Fitting an antibody Fv to a loop of a Lactobacillus WYL domain-containing protein

The site on this WYL domain-containing protein from Lactobacillus poses a problem of mixed chemistry. A loop displays leucine, tyrosine and proline side by side, with acidic helical residues on one flank and a lysine-bearing strand on the other. A binder has to cover the hydrophobic groups without stranding the charges and backbone amides around them.

The target sequence is: MRAILQKCYSIPYSCELTKLGKEKASLNLYPTMKIEEKNDNIFLTGACNPSELDYLVDYIIGLGAEAKIIYPEKLKSRYIQKIKKILSKY

The starting Fv is: VH: EVKLVESGGGLVAPGGSLKLSCAASGFAVSNVALSWVRQTPEKRLEWVAYIFFGSHYTYYPDTVKGRFTISRDNAKNTLYLQMSSLKSEDTAIYYCIRILPYSSYWGQGTTLTVSS VL: DVLMTQTPLSLPVSLGDQASISCRSSQTLLLDVSDYLLEWYLQKPGQSPKLLIYRASNRASGVPDRFSGSGSGTDFTLKISRVEAEDLGVYYCFQLLFSPYTFGGGTKLEIK

Here is the predicted structure of the unmutated complex.
């Protein structure tokens, strides 16, 4: 059976960064990442495989308040869930 | 300035084990994605291990999954590849790599030979 | 896994010739509008691979302008306008959009 003939998938994402967020992110960019400046706005964009989504959440958590997830909603949802778990320990 | 130096290669019998090291300088291994790539005697390049941010985020292709373990020691600034249940097809030059969006850094490689 | 197919496997040339190496991927390597996550490497005898081209068409630092990369979607080409002796070795294309990252089989550039 070739029901496993699934295409490799990549999940595009974008975060808006502060100036400090750009500095922090630039220290450790993953291969698919790109930092773009448009007017006064700074964006971190890239793509990850579905199995890497939790890795990306942890990366963005490491940027703290310096990053805002724009898309995809799936990434934002996982990020919020993890933040809630962290908060629940206090 | 970024430098990666592999070591620990050698001759091992089939079924044996070996641990490769990669000493890094010019950056801290703790917060970066790092990989092992091997080059077979036929000159094919194969990705064999990937370690993401944090020790829990690793990836292995099926050819080595369950036999190879990538890890890092932040205090020594060193990346490792622990290999077990070695097969003749694991014979290769093993490279430690840091890939960035606009550049890549490869070590010189260390050679593993699996032979009876 | 994304399959990367290089042609030719061996490319005999005379010094000063143009050379053209093809790489085809089993899926598009488009990251966004114009960025393709496709790289070219040269491995000279006795050395580790060295980056020549990143994002399909951009020369890495220190790479001579006789090297150029082009292509889009699934079809990519490396061209060398005038082959020099230092260009001999094995060329690899490499995709880094999909895990696991995968290499082409290599193209050996050698003297006729």
């Amino acid at each position: 059976m070739r029901a496993i003939l699934q295409k490799c998938y990549s999940i595009p994402y974008s975060c808006e960064l502060t100036k400090l967020g750009k500095e922090k992110a630039s220290l450790n960019l993953y291969p698919t990442m790109k930092i773009e400046e448009k007017n006064d706005n700074i964006f971190l964009t890239g793509a990850c495989n579905p199995s890497e989504l939790d890795y990306l959440v942890d990366y963005i958590i490491g940027l703290g308040a310096e990053a805002k997830i724009i898309y995809p909603e799936k990434l934002k949802s996982r990020y919020i869930q993890k933040i809630k778990k962290i908060l629940s320990k206090y | 300035e970024v430098k990666l130096v592999e070591s620990g290669g050698g001759l091992v019998a089939p079924g044996g084990s070996l641990k490769l090291s990669c000493a890094a300088s010019g950056f801290a291994v703790s917060n970066v994605a790092l990989s092992w790539v091997r080059q077979t005697p036929e000159k094919r390049l194969e990705w064999v291990a990937y370690i993401f941010f944090g020790s829990h985020y690793t990836y292995y292709p099926d050819t080595v999954k369950g036999r190879f373990t990538i890890s890092r020691d932040n205090a020594k600034n060193t990346l490792y590849l622990q290999m077990s249940s070695l097969k003749s097809e694991d014979t290769a030059i093993y490279y430690c790599i840091r890939i960035l969006p606009y550049s890549s850094y490869w070590g010189q490689g260390t050679t593993l030979t699996v032979s009876s | 896994d994304v399959l990367m197919t290089q042609t030719p496997l061996s490319l005999p040339v005379s010094l000063g010739d143009q050379a053209s190496i093809s790489c085809r991927s089993s899926q598009t390597l488009l990251l966004d509008v114009s960025d393709y996550l496709l790289e070219w490497y040269l491995q000279k005898p006795g050395q580790s691979p060295k980056l020549l081209i990143y994002r399909a068409s951009n020369r890495a630092s220190g790479v001579p302008d006789r090297f150029s990369g082009s292509g889009s979607g699934t079809d990519f080409t490396l061209k060398i306008s005038r082959v020099e002796a230092e260009d001999l070795g094995v060329y690899y294309c490499f995709q880094l959009l999909f895990s696991p990252y995968t290499f082409g089989g290599g193209t050996k550039l050698e003297i006729k």

None of these antibodies has been made or assayed, so every structure and binding effect is computed. Heavy- and light-chain residues carry the prefixes H: and L:, target residues carry none, and numbering runs sequentially along each chain. Each candidate is built on the parent, the best design so far, and compared with it.

The first candidate carries L:Phe98Trp, which is predicted to weaken the association relative to the parent. In CDR-L3, the phenylalanine rests against Cys8, Tyr9 and Ser10. With tryptophan the complex has no reliable geometry, so we cannot inspect the new contacts, but the larger indole may not fit where the phenyl ring does.

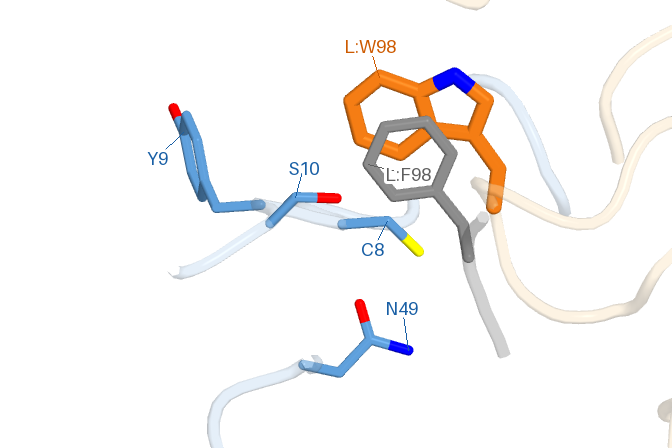
L:Phe98Trp beside Cys8, Tyr9, Ser10 and Asn49, with the old side chain gray, the new one orange and target residues blue. Each close-up shows one of several predicted models, with close polar atoms joined by dashes; only those that persist from model to model count as bonds in the text.

Next come H:Phe53Gly and L:Ser99Asp, which on this prediction leave binding about the same. In CDR-H2, the ring's contact with Asp58 gives way to a glycine backbone hydrogen bond to Tyr30. In CDR-L3, serine's hydrogen bonds to Asn49 and Glu52 are lost, and the aspartate touches Asn49 while sitting near the like-charged Glu52. H:Tyr57 gains a hydrogen bond to Ser51, so gains and losses may cancel. The parent stays.

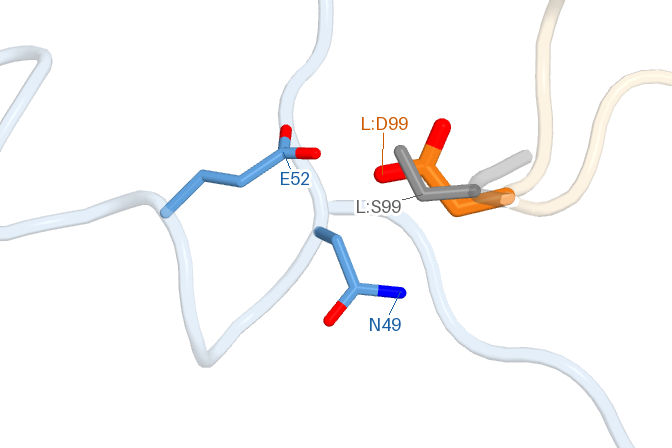
L:Ser99Asp with Asn49 and Glu52.

After H:Val32Ala and L:Leu37Arg, the binder is expected to show a large loss in affinity. The CDR-H1 valine only grazes Asn28, whereas the CDR-L1 leucine lies against Thr32. A long, charged arginine could be awkward in that close contact, but the variant cannot be placed with confidence and the two effects are not separable.

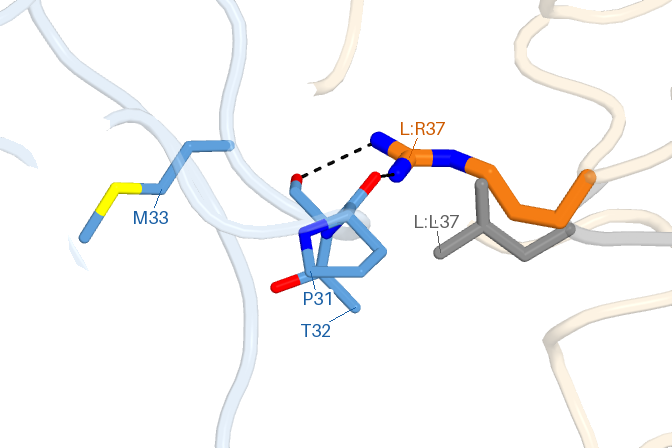
L:Leu37Arg with Pro31, Thr32 and Met33.

For the variant with L:Phe98Gly and L:Ser99Gly, predicted binding deteriorates. Glycines offer neither the ring that covers Cys8 to Ser10 nor the hydroxyl that reaches Asn49 and Glu52. They probably loosen CDR-L3 as well, and no dependable arrangement emerges.

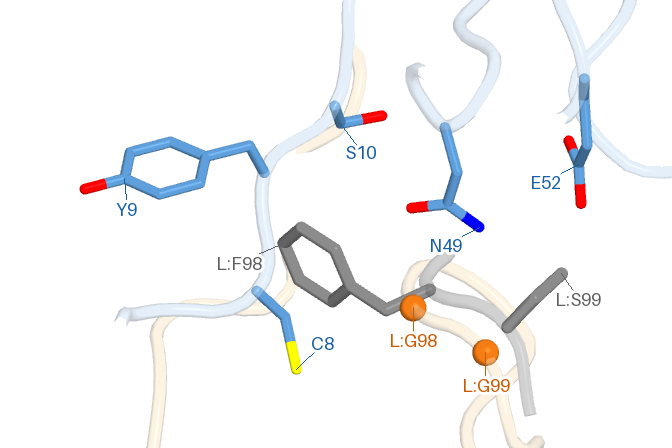
L:Phe98Gly and L:Ser99Gly laid onto the parent's pose, with Cys8, Tyr9, Ser10, Asn49 and Glu52.

Together, H:Tyr102Arg and L:Tyr101Met probably impair binding, as modelled. These CDR3 tyrosines just brush Lys34 and Pro31, respectively, and the variant's position on the target is uncertain. Arginine would bring positive charge toward Lys34, and either ring may support its own loop, but such light contacts do not explain the loss.

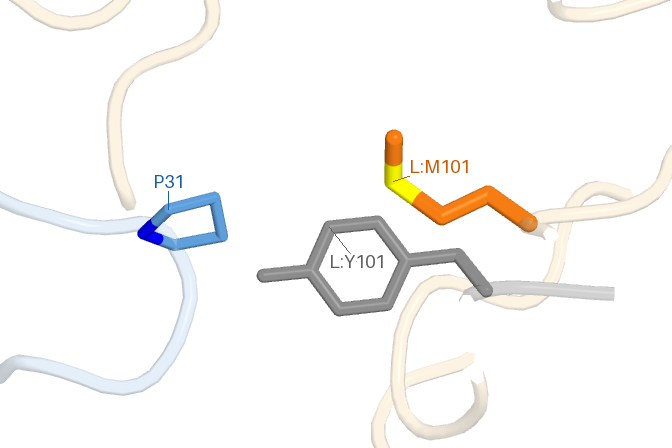
L:Tyr101Met with Pro31.

H:Val32Thr, H:Tyr50Lys and L:Asp35Leu, when placed in the parent, shift predicted binding sharply for the worse. The CDR-L1 aspartate forms a salt bridge with Lys34 that leucine cannot make. The other two make only glancing contacts, with Asn28 and Pro31, though lysine would put a charge beside that nonpolar proline. With no settled complex, any of the three could be responsible.

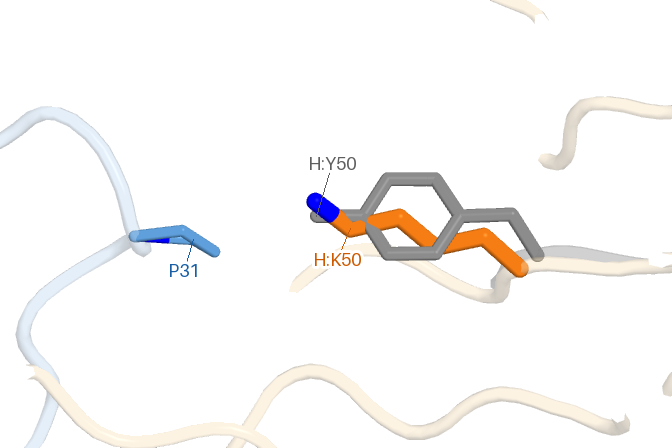
H:Tyr50Lys laid onto the parent's pose, with Pro31.

Relative to the parent, the combination of H:Ile99Met, L:Leu31Phe and L:Phe98Leu greatly weakens the computed association. The original side chains meet Pro31, the Gly46–Ala47 pair and the Cys8–Ser10 stretch, respectively. All three replacements remain hydrophobic, yet the Fv finds no clear placement, which suggests that shape matters in at least one of these spots.

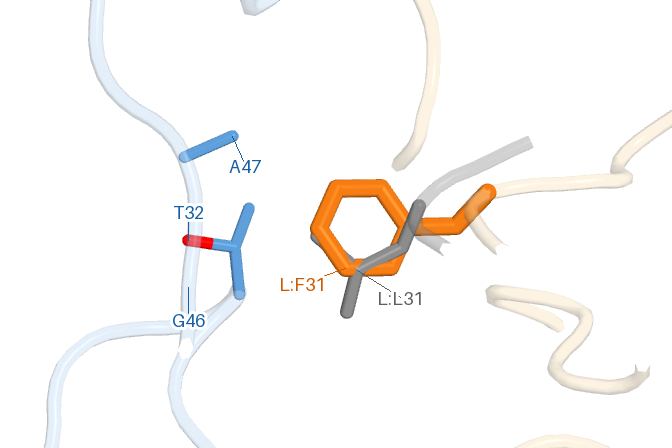
L:Leu31Phe with Thr32, Gly46 and Ala47.

On this prediction, H:Phe52Tyr with L:Gln27Lys would make binding weaker. The CDR-H2 phenylalanine contacts Tyr30 and Tyr55, where an added hydroxyl may lack room or a partner. The CDR-L1 glutamine hydrogen-bonds to the backbone of Cys8, which lysine may not reproduce. The variant's contacts are too uncertain to decide between these readings.

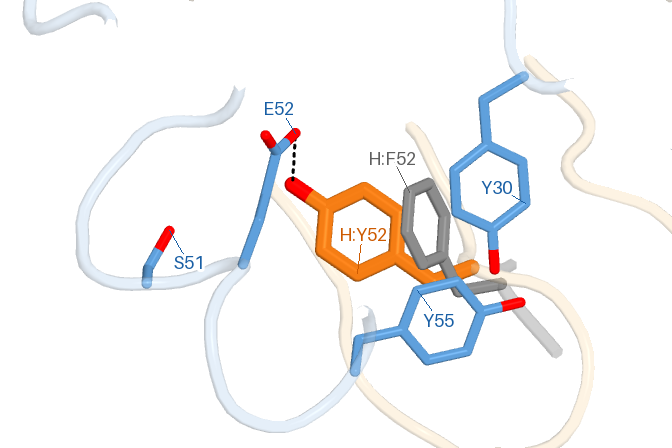
H:Phe52Tyr with Tyr30, Ser51, Glu52 and Tyr55.

After H:Tyr57Asn alone, the binder shows a large predicted loss in affinity. This CDR-H2 tyrosine lies along Asp54 and Tyr55 and hydrogen-bonds to Asp58. Asparagine is polar too, but presumably lacks both the reach and the flat surface to engage this helix, and the complex becomes poorly defined.

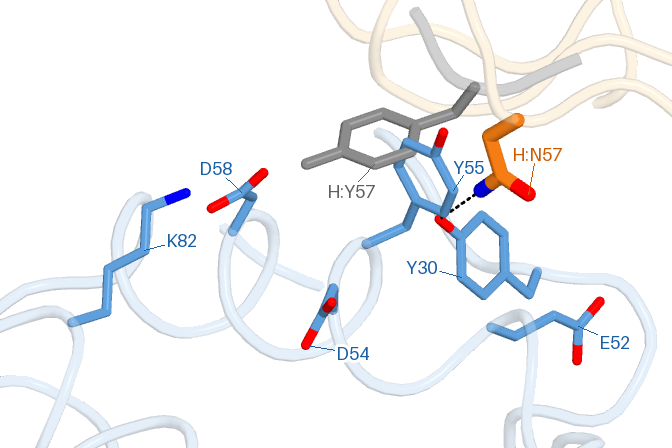
H:Tyr57Asn with Tyr30, Glu52, Asp54, Tyr55, Asp58 and Lys82.

For the variant with H:Pro101Ala and L:Val33Pro, predicted binding improves. The CDR-H3 proline contacts Leu29, Tyr30 and Pro31. Alanine keeps Leu29 and Pro31 and adds a backbone-to-backbone hydrogen bond with Leu29, plausibly because it has the amide hydrogen that proline lacks. The Fv shifts: H:Arg98 bonds to the Leu27 backbone, H:Leu100 meets Asn28 and H:Tyr102 meets Leu29, while H:Ile99 leaves Pro31 and the light chain loses contacts with Cys8. Position L:33 makes no lasting contact before or after, but could help by shaping CDR-L1. This becomes the parent.

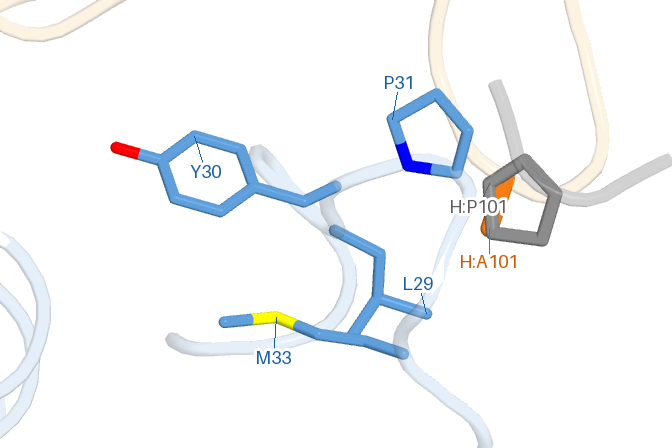
H:Pro101Ala with Leu29, Tyr30, Pro31 and Met33.

Together, H:Phe52Ile, H:His56Lys and H:Ala101Ser probably improve binding again in the model. Serine preserves alanine's contacts and adds a hydrogen bond to the Met33 backbone, as suits a small hydroxyl beside exposed main chain. Isoleucine contacts Tyr30, whereas the phenylalanine in this pose meets Tyr55, and neither residue at H:56 engages the target steadily. H:Tyr102 also gains a bond to the Ser26 backbone. The credit cannot be divided, and all three carry forward.

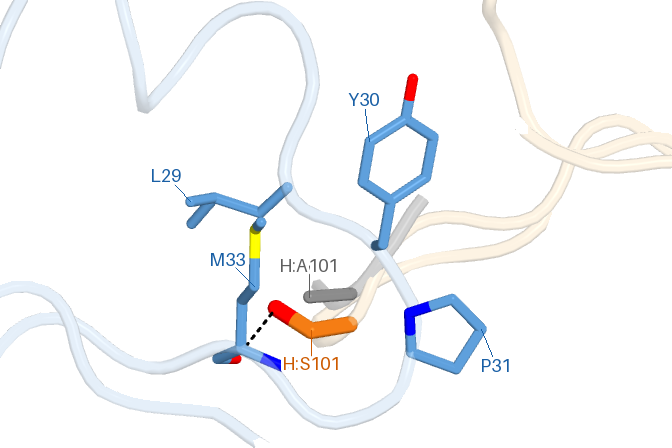
H:Ala101Ser with Leu29, Tyr30, Pro31 and Met33.

H:Val32Ala and H:Ala33Phe, placed in the new parent, shift predicted binding favorably. Alanine at H:33 reaches only Tyr30, while phenylalanine spans Tyr30 and Pro31, a natural pairing of rings. Position H:32 merely skims Asn28 and Tyr30 either way, and H:Asn31 loses its backbone bond to Asn28. The added aromatic surface is the likelier cause, though it is not tested alone. Both mutations are kept, so H:Val32Ala is evidently tolerable in this setting.

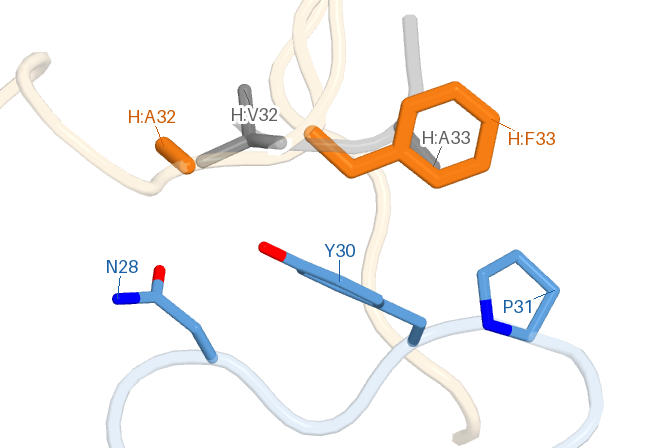
H:Ala33Phe and H:Val32Ala with Asn28, Tyr30 and Pro31.

Relative to that parent, H:Asn31Glu with L:Tyr101Ile weakens the modelled association. The CDR-H1 glutamate retains asparagine's backbone hydrogen bond to Tyr30, and L:101 has no persistent contact in either form. The losses appear elsewhere, as L:Leu31, L:Leu37 and L:Leu96 part from Ala47, Thr32 and Pro31, suggesting a less snug light chain.

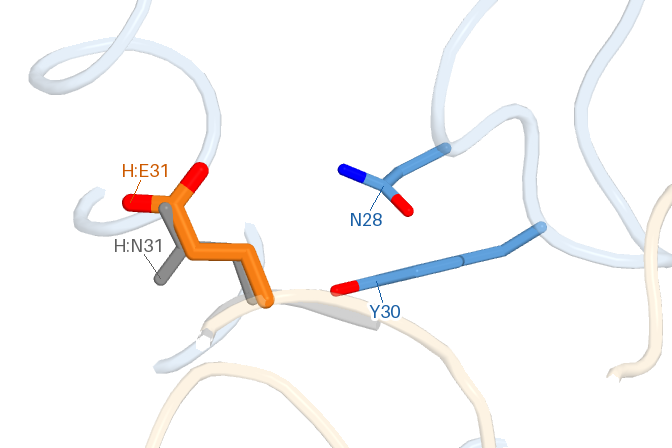
H:Asn31Glu with Asn28 and Tyr30.

On this prediction, H:Asn31Glu combined with H:Thr58Ile and L:Leu31Phe would make binding weaker. The bond to Tyr30 survives, and H:58 stays clear of the target. Phenylalanine keeps leucine's contact with Thr32 but not with Ala47. L:Asp32 gains a salt bridge to Lys34, apparently too little to offset lost hydrogen bonds from H:Tyr57 to Asp58 and from L:Arg55 to the Pro31 backbone.

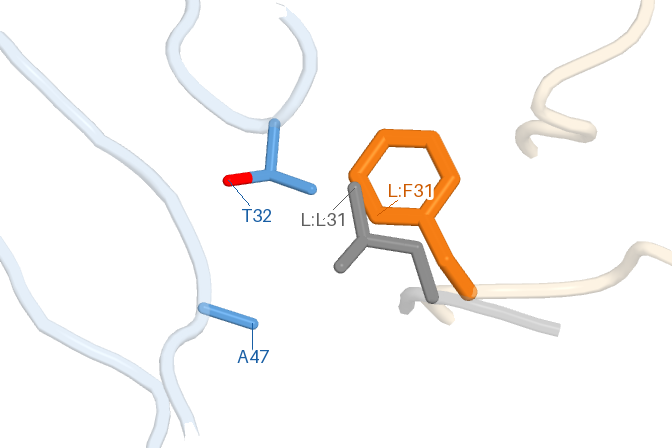
L:Leu31Phe with Thr32 and Ala47.

After H:Asn31Glu by itself, the binder is expected to lose affinity. Its backbone still bonds to Tyr30 and L:Asp32 again pairs with Lys34, but H:Leu100 leaves Leu29 and L:Arg55 loses a bond to the Thr32 backbone. The local contacts do not reveal why. Still, glutamate is unfavorable on its own and could account for the two preceding results, leaving its companion mutations unjudged.

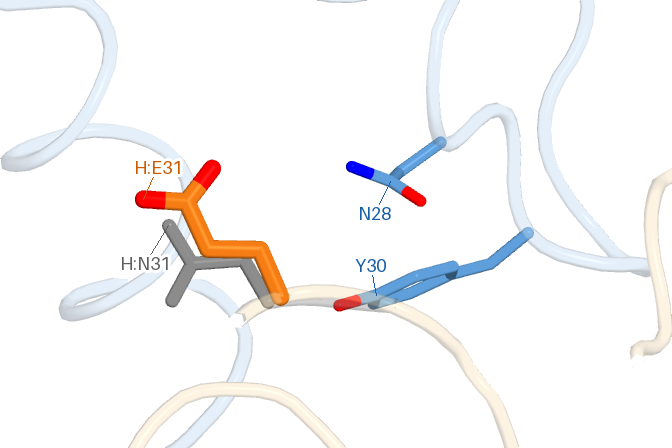
H:Asn31Glu with Asn28 and Tyr30.

For the L:Ser99Asp variant of the current parent, predicted binding improves. The serine by now has no stable partner, whereas aspartate lies against Lys7 and forms a salt bridge with it. H:Tyr50 also hydrogen-bonds to Lys7, and H:Phe53 trades Asp58 for Tyr30 and Glu52. Earlier, alongside H:Phe53Gly, this same aspartate faced Glu52 and the pair brought no gain, so its value seems to depend on which charge the pose presents. It carries forward.

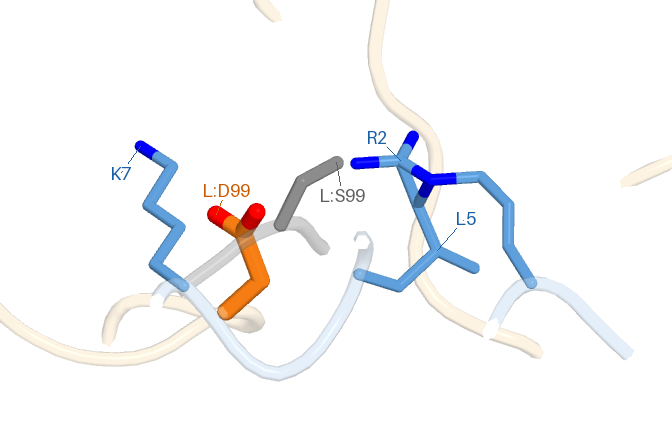
L:Ser99Asp with Arg2, Leu5 and Lys7.

Together, H:Tyr50Thr and L:Leu96Glu probably impair binding severely, according to the calculation. Threonine is likely too short to keep the tyrosine's hydrogen bond to Lys7, and glutamate puts a carboxylate where the CDR-L3 leucine covers Pro31. No trustworthy complex results, and either mutation could be the cause.

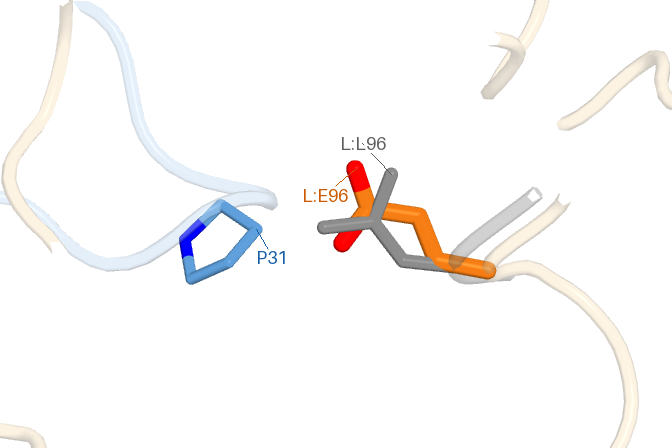
L:Leu96Glu laid onto the parent's pose, with Pro31.

The best design overall is therefore the parent that acquired L:Ser99Asp, and it also carries H:Val32Ala, H:Ala33Phe, H:Phe52Ile, H:His56Lys, H:Pro101Ser and L:Val33Pro. It is predicted to bind far better than the starting Fv, with a confidently modelled interface.

Its sequence is: VH: EVKLVESGGGLVAPGGSLKLSCAASGFAVSNAFLSWVRQTPEKRLEWVAYIIFGSKYTYYPDTVKGRFTISRDNAKNTLYLQMSSLKSEDTAIYYCIRILSYSSYWGQGTTLTVSS VL: DVLMTQTPLSLPVSLGDQASISCRSSQTLLLDPSDYLLEWYLQKPGQSPKLLIYRASNRASGVPDRFSGSGSGTDFTLKISRVEAEDLGVYYCFQLLFDPYTFGGGTKLEIK

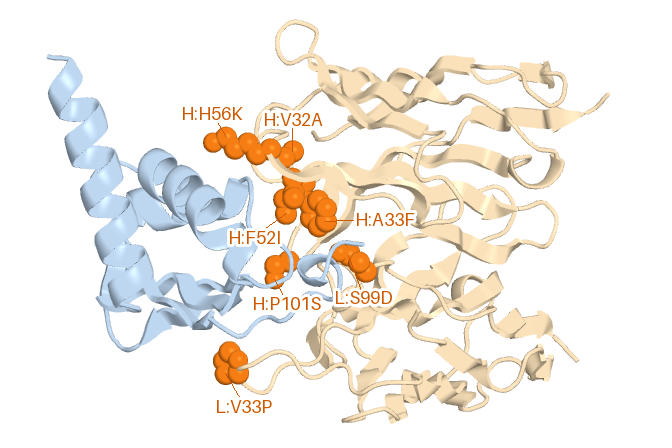
The whole final complex, with the target pale blue, the binder pale orange and side chains that differ from the start as orange spheres.

The predictions favor a binder that reads the stretch from Ser26 to Lys34 through both its side chains and its backbone. Tyr30 and Pro31 take nonpolar cover from H:Phe33, H:Ile52, H:Phe53, H:Ile99 and L:Leu96. At H:101 they favor a small residue with a free backbone amide, here a serine that bonds to Leu29 and Met33, with H:Arg98, H:Tyr102 and L:Arg55 satisfying more of the target's main chain. On the flanks, they favor an aromatic H:Tyr57 against Tyr55 and complementary charges: L:Asp99 at Lys7, assisted by H:Tyr50, L:Asp35 at Lys34 and, in the final model, H:Lys56 at Asp58.

The clearest things to avoid, each tested alone, are asparagine at H:57, glutamate at H:31 and, in the starting pose, tryptophan at L:98. Introducing charge beside Pro31 or Thr32 and removing the partner of Lys34 also look unfavorable, though that evidence comes only from combined mutations. Any charge is best judged in the current pose, because a shift of the Fv can change the residue it faces.